The target is an HPt domain-containing protein from Planctomycetota.

Target sequence: MTATTVATGPIYSTFGDDPDMGELVDMFVGEIPDRIAALEAQFAEGDLTRLGQTAHQLKGAAGSYGFPCVTPVAARVEAAAKGNEPEDRVREALDELVAMCGRMRAGAGQ

Starting minibinder: MDRIRRRIIEVLARYFSDDPDEIERILRYLAEKYRDGDDPEEAFERIKRLLERFIEARRAARRASQ

Predicted structure:
């Protein structure tokens, strides 16, 4: 696998085949579109306080549901928003997070 | 108020106090999964072990991302 293929492929939870945790993962993945919509709305409104809060919450939740690769990407959005970085820097960080969230899948995968 | 539900809320509030929507999602799942037929003490022990794994995964992700 090349780095390019890994960067664009589906992302599965480390708990995807766990009989109990897998059901929680399914629920979480199913709600990701709503979390993305909230992030985009908060950015469009210029509400960096809420954007940082929503990114912070996603950072913690992603780790708990076994998506550790999402945690540093969400942390970058949180830091950019809380630090009042220029809008284009916040947009860049948010683009990366949204793209990664779009790759998230329930199940154990391959 | 269900006694098991209160115990679960106390644990979740320690680790997710900044995300009440996530607490509600977890409570909804647990209420459906462990609602019927389970012995209350066995159900609580299973839920406790599940939450411990959940919290440890969160901590591990934070350590890896520092």
């Amino acid at each position: 696998m090349t780095a390019t293929t890994v960067a664009t492929g589906p992302i599965y939870s480390t708990f995807g085949d766990d009989p109990d945790m897998g059901e929680l993962v399914d629920m979480f993945v199913g709600e990701i579109p709503d979390r993305i919509a909230a992030l985009e709305a908060q950015f469009a409104e210029g509400d960096l306080t809420r954007l940082g809060q929503t990114a912070h919450q996603l950072k913690g939740a992603a780790g708990s549901y076994g998506f550790p690769c999402v945690t540093p990407v969400a942390a970058r959005v949180e830091a950019a928003a809380k630090g009042n970085e220029p809008e284009d820097r916040v947009r860049e960080a948010l683009d990366e997070l949204v793209a990664m969230c779009g790759r998230m899948r329930a199940g154990a995968g391959q | 108020m269900d006694r098991i539900r209160r115990r679960i809320i106390e644990v979740l509030a320690r680790y997710f106090s900044d995300d009440p929507d996530e607490i509600e999602r977890i409570l909804r799942y647990l209420a459906e999964k462990y609602r019927d037929g389970d012995d209350p003490e066995e159900a609580f022990e299973r839920i406790k072990r599940l939450l411990e794994r959940f919290i440890e995964a969160r901590r591990a992700a934070r350590r890896a991302s520092q």

Every structure and every effect on binding described here is a computer prediction, not a measurement.

The first mutant makes the swap Arg49His in the binder's third helix, where the arginine has no lasting contact with the target. The predicted effect on binding is strongly positive, and this becomes the best design so far. His49 hydrogen bonds to the target's Asp20, and the binder shifts. Its Asp18 and Asp19 let go of the target, while its Asp21, Arg25 and Ile26 pick up contacts with target Gln57, Arg35 and Met27, respectively. The shorter histidine may allow a better seating, so the gain could reflect more than its own bond.

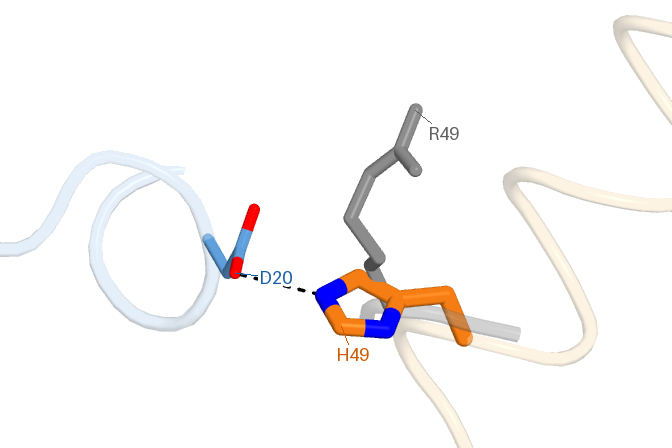
Arg49His beside target Asp20, with the old side chain in gray, the new one in orange and the target in blue. Dashes in these pictures mark polar contacts in a single prediction; the discussion ignores those that don't recur across predictions.

Ser17Ala and Asp18Glu change first-helix residues that now make no regular contact with the target. Built into the best design so far, they are predicted to tighten binding, and both are kept. Neither new side chain engages the target, though binder Asp21 now rests against target Gln57. Alanine and glutamate both favor helices more than the residues they replace, so the pair may steady the binder's fold.

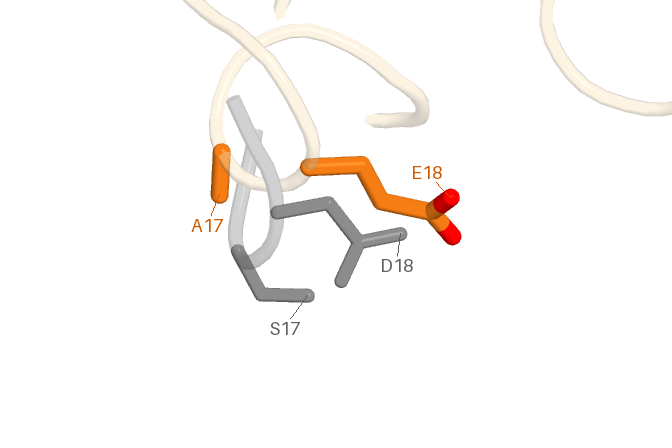
Ser17Ala and Asp18Glu, with no target residue near enough to show.

Next come Glu22Asp and Ala57Lys. Glu22, on the binder's second helix, forms a salt bridge with target Arg35 and hydrogen bonds to target Tyr65. Ala57, on the third, nestles against target Phe15 and Met21. This form is expected to grip the target far less tightly, and it is dropped. No reliable bound arrangement emerges. Aspartate may be too short to reach its partners, and lysine too long and charged for a greasy spot.

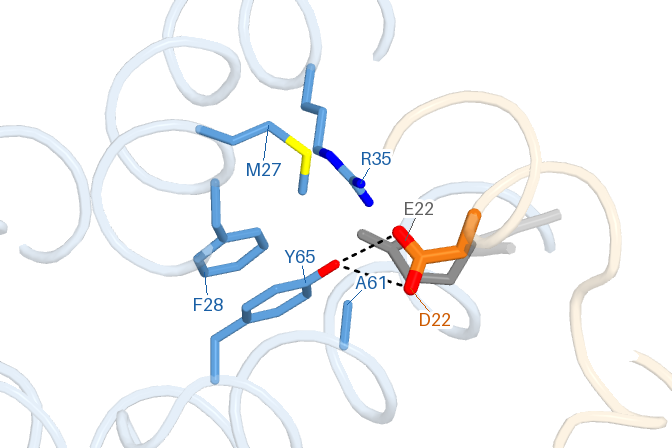
Glu22Asp among target Met27, Phe28, Arg35, Ala61 and Tyr65.

Leu12Asn replaces a first-helix leucine that does not engage the target. The model expects binding to hold, and the leucine stays. Asparagine finds no partner on the target either, which probably explains why the change in polarity matters so little.

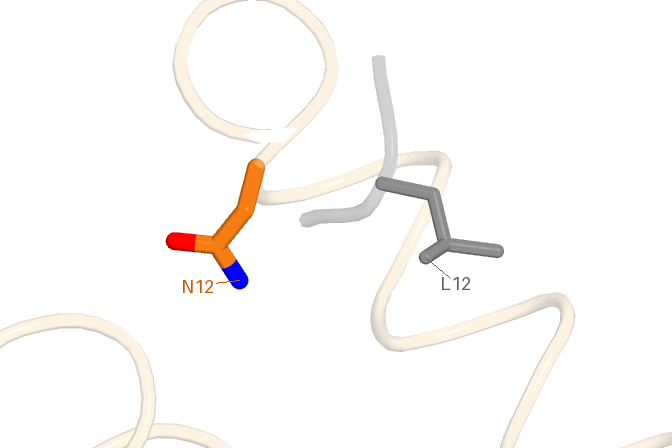
Leu12Asn, with no target residue close by.

Leu30Glu, Arg46Tyr and Arg58His arrive together. Binder Leu30 lies against target Leu24, and binder Arg58 just grazes target Ser64. Binder Arg46 forms salt bridges with the target's Asp20 and Glu23 and hydrogen bonds to its Pro19 backbone. The computed effect on binding is strongly negative, and the swaps are discarded. The model cannot place this mutant with confidence. Losing a positive charge and adding a negative one near an acidic patch is a plausible cause.

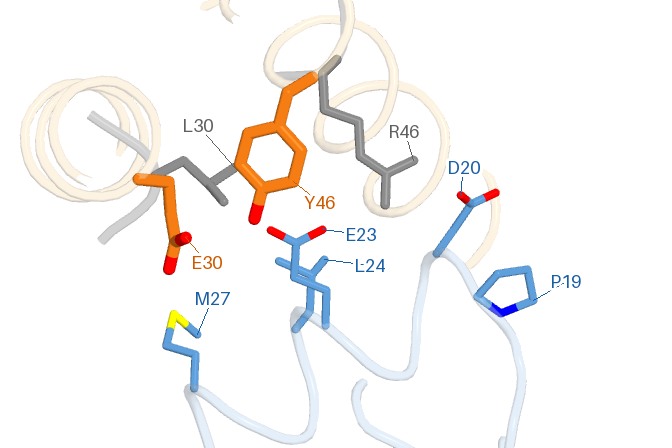
Arg46Tyr and Leu30Glu with target Pro19, Asp20, Glu23, Leu24 and Met27.

Another mutant combines Asp21His, Phe54Leu and Ala57Asp. Binder Asp21 hydrogen bonds to target Gln57, Phe54 leans on target Ser64 and Tyr65, and Ala57 meets target Phe15 and Met21. In the best design so far, these swaps greatly loosen predicted binding, so none is kept. The bound position is uncertain. A charge at 57 would probably sit badly against nonpolar neighbors, though losing the aromatic ring or Asp21 could also hurt.

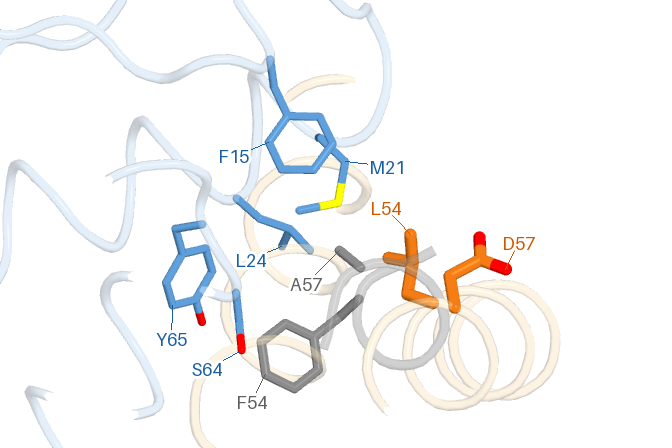
Phe54Leu and Ala57Asp with target Phe15, Met21, Leu24, Ser64 and Tyr65.

Ile26Val, Leu30Phe and Arg53Lys each stay within a chemical family. Binder Ile26 and Leu30 touch target Met27 and Leu24, respectively, while Arg53 pairs with target Asp18 and Asp20. This version is predicted to grip much more weakly and is set aside. With no trustworthy complex to inspect, shape is the natural suspect: valine may leave a gap, phenylalanine may crowd its neighbors, and lysine lacks arginine's broad, forked tip.

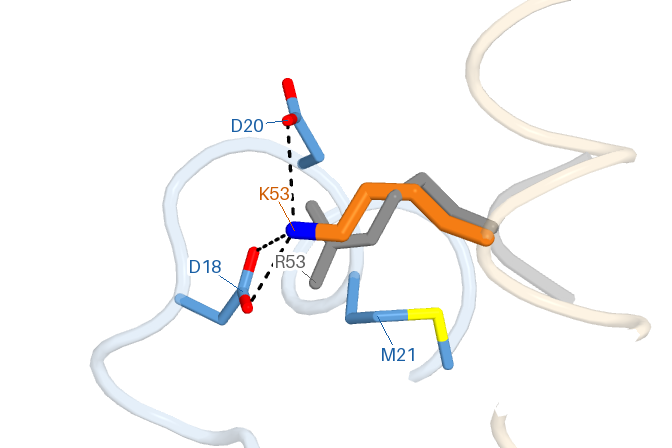
Arg53Lys with target Asp18, Asp20 and Met21.

Tyr29His and Ala57Gly alter the binder residues that rest on target Met27 and on target Phe15 and Met21, respectively. The model expects binding to fall sharply, and neither swap is carried forward. His29 still meets target Met27, but Gly57 only brushes target Phe15, Gly63 and Ser64. Binder Ile26, Leu30 and Tyr34 also lose contacts. Glycine removes a methyl group and tends to weaken helices, which may unsettle the interface, although histidine could share the blame.

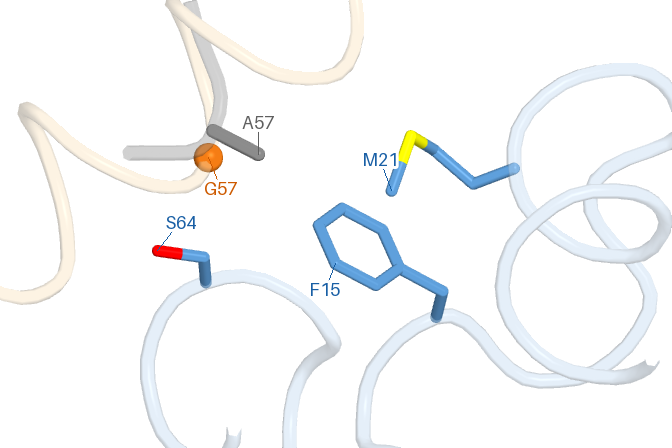
Ala57Gly with target Phe15, Met21 and Ser64.

Leu30Asn changes only the second-helix leucine that touches target Leu24. Its modelled effect on binding is strongly negative, so Leu30 stays. Asparagine makes no lasting contact, and although binder Ile26 now reaches target Leu24, packing against target Glu23 and Gln57 is reduced. The site seems to need a hydrophobic side chain, perhaps one of leucine's size, given that the mutant with phenylalanine also fares badly.

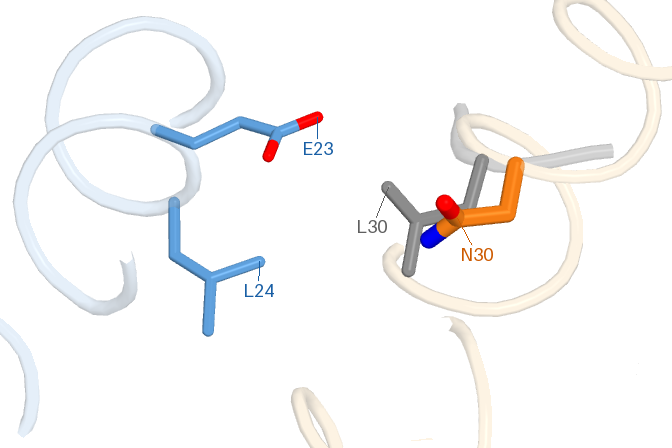
Leu30Asn beside target Glu23 and Leu24.

Arg53Lys, Arg58Lys and Ala61Leu all lie on the binder's third helix. Arg53 bridges target Asp18 and Asp20, Arg58 skims target Ser64, and Ala61 sits on target Gly63. Added to the best design so far, the swaps are predicted to loosen binding and are not kept. Positions 58 and 61 retain their contacts, while Lys53 keeps the salt bridge to target Asp18 but loses the one to Asp20. That suggests arginine is better at spanning both acids.

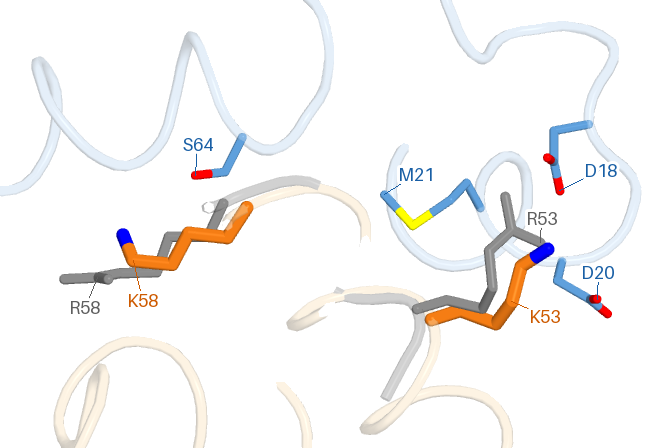
Arg53Lys and Arg58Lys with target Asp18, Asp20, Met21 and Ser64.

Asp21Glu, Phe54Tyr and Arg58Ala revisit the binder's hydrogen bond to target Gln57, its ring against target Ser64 and Tyr65, and its light touch on that same serine. This form is expected to grip about as tightly, and the best design so far is unchanged. Glu21 keeps the hydrogen bond, Tyr54 covers the same residues, and Ala58 still grazes the serine. Each replacement apparently does much the same job as the original.

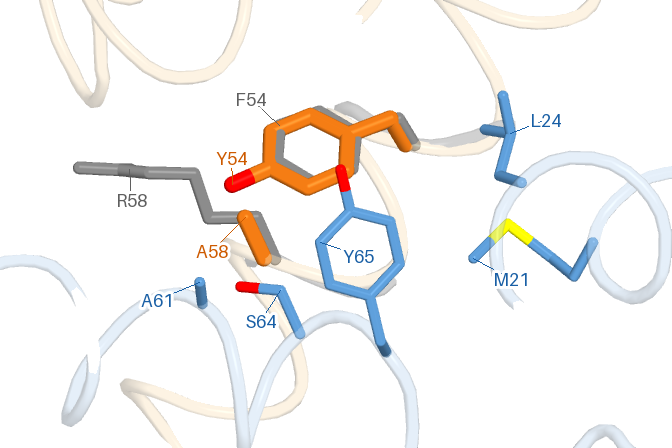
Phe54Tyr and Arg58Ala with target Met21, Leu24, Ala61, Ser64 and Tyr65.

Arg28Asp and Ala31Leu, on the second helix, come with Leu51Ile on the third. None of the old residues has a steady partner on the target. The model expects binding to rise, and all three join the best design so far. The new residues stay off the target too, while binder Leu50 gains contact with target Glu23 and binder Asp21 stops packing against target Gln57. A subtle adjustment between the helices is possible, but the contacts do not clearly explain the gain.

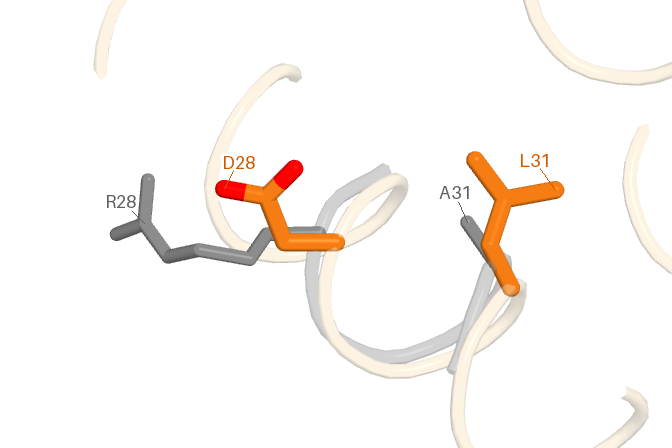
Arg28Asp and Ala31Leu, with no target residue near enough to show.

Phe16Ile and Arg58Ala replace a first-helix ring that does not engage the target and the arginine that skims target Ser64. The predicted effect on binding is negative, and both are dropped. Their own contacts hardly change. Elsewhere, binder Glu18, Asp19 and Glu22 gain contacts, but Ile26 leaves target Met27 and Leu50 leaves target Glu23 and Leu24. Since Arg58Ala also appears in a neutral mutant, Phe16 may help position the helices, though neither swap is tested alone.

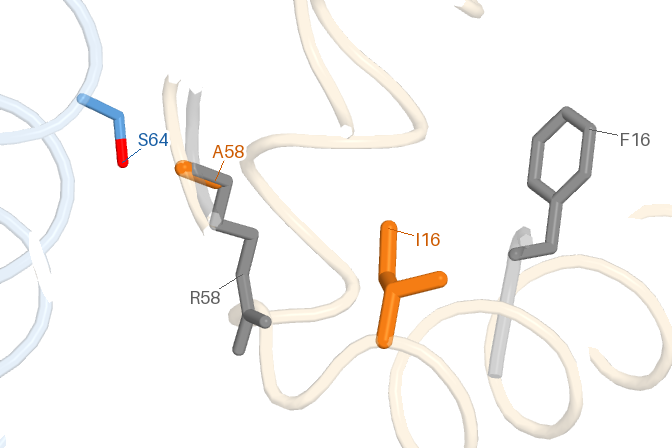
Arg58Ala and Phe16Ile, shown with target Ser64.

Arg46Met, Phe54Leu and Ala57Val run along the binder's third helix. Arg46 pairs with target Asp20 and Glu23, Phe54 covers target Ser64 and Tyr65, and Ala57 adjoins target Phe15 and Met21. Introduced into the best design so far, they greatly loosen modelled binding and are rejected. No dependable complex results. Methionine cannot form salt bridges, leucine lacks a flat ring, and branched valine may be too bulky, so any of them could contribute.

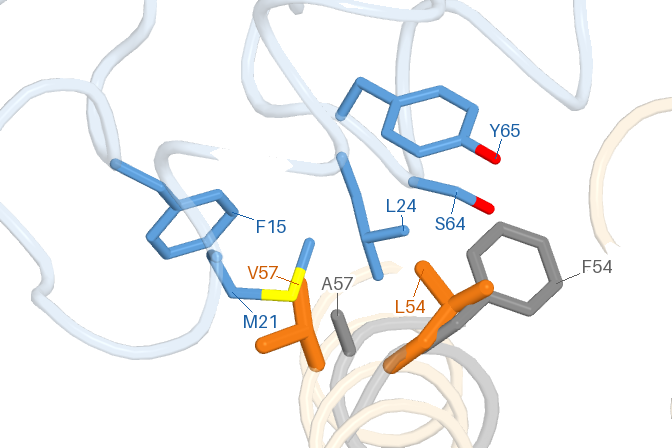
Phe54Leu and Ala57Val with target Phe15, Met21, Leu24, Ser64 and Tyr65.

Asp21Glu now appears alone, lengthening the binder side chain that hydrogen bonds to target Gln57. This form is predicted to grip about as tightly, and Asp21 stays. Glutamate makes the same bond, suggesting that either acid can reach the flexible glutamine.

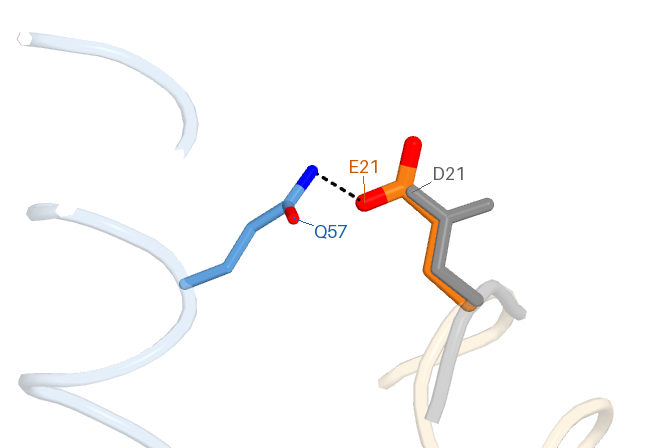
Asp21Glu beside target Gln57.

Tyr34Gln, Arg46Gly and Arg53Asn all face the target's acidic patch. Binder Tyr34 hydrogen bonds to target Glu23, and the arginines between them pair with target Asp18, Asp20 and Glu23. The model expects binding to fall steeply, and the swaps are left behind. It finds no convincing placement for the binder, plausibly because neutral replacements cannot supply those salt bridges.

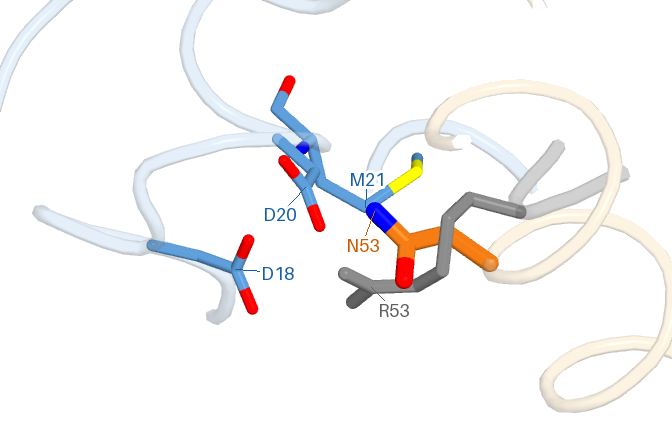
Arg53Asn with target Asp18, Asp20 and Met21.

The best design overall carries Ser17Ala, Asp18Glu, Arg28Asp, Ala31Leu, Arg49His and Leu51Ile. Its interface is modelled with confidence, and its predicted binding is far better than the starting design's.

Final sequence: MDRIRRRIIEVLARYFAEDPDEIERILDYLLEKYRDGDDPEEAFERIKHLIERFIEARRAARRASQ

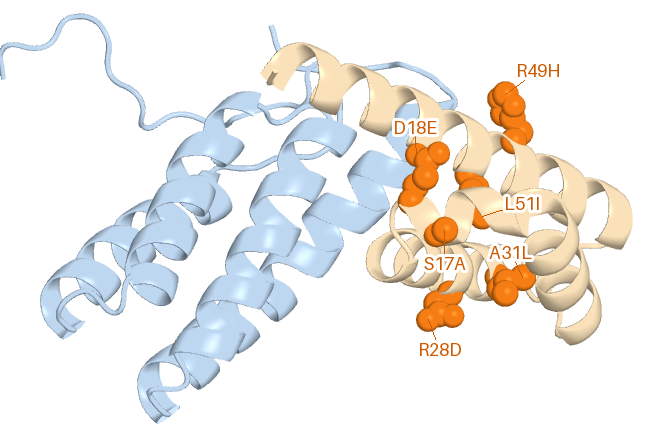
The final complex, with the target in pale blue, the binder in pale orange and the side chains changed from the start as orange spheres.

The predictions favor a binder whose second and third helices meet the target's acidic patch with positive charges and hydrogen bond donors. That means Arg46, Arg53, Lys33 and Tyr34 facing target Asp18, Asp20 and Glu23, along with His49, the only swap to bring a gain on its own. Elsewhere the charges reverse, with binder Glu22 meeting target Arg35 and Tyr65, and either acid at binder position 21 serving target Gln57.

They also favor a close nonpolar fit: binder Ile26 and Tyr29 on target Met27, Leu30 and Leu50 on target Leu24, an aromatic ring at 54 against target Ser64 and Tyr65, and a small alanine at 57 against target Phe15 and Met21. The clearest thing to avoid is a polar residue at binder position 30. Replacing Arg46, Arg53 or Ala57 also looks risky, since every mutant that does so has weaker predicted binding, though always with other swaps alongside.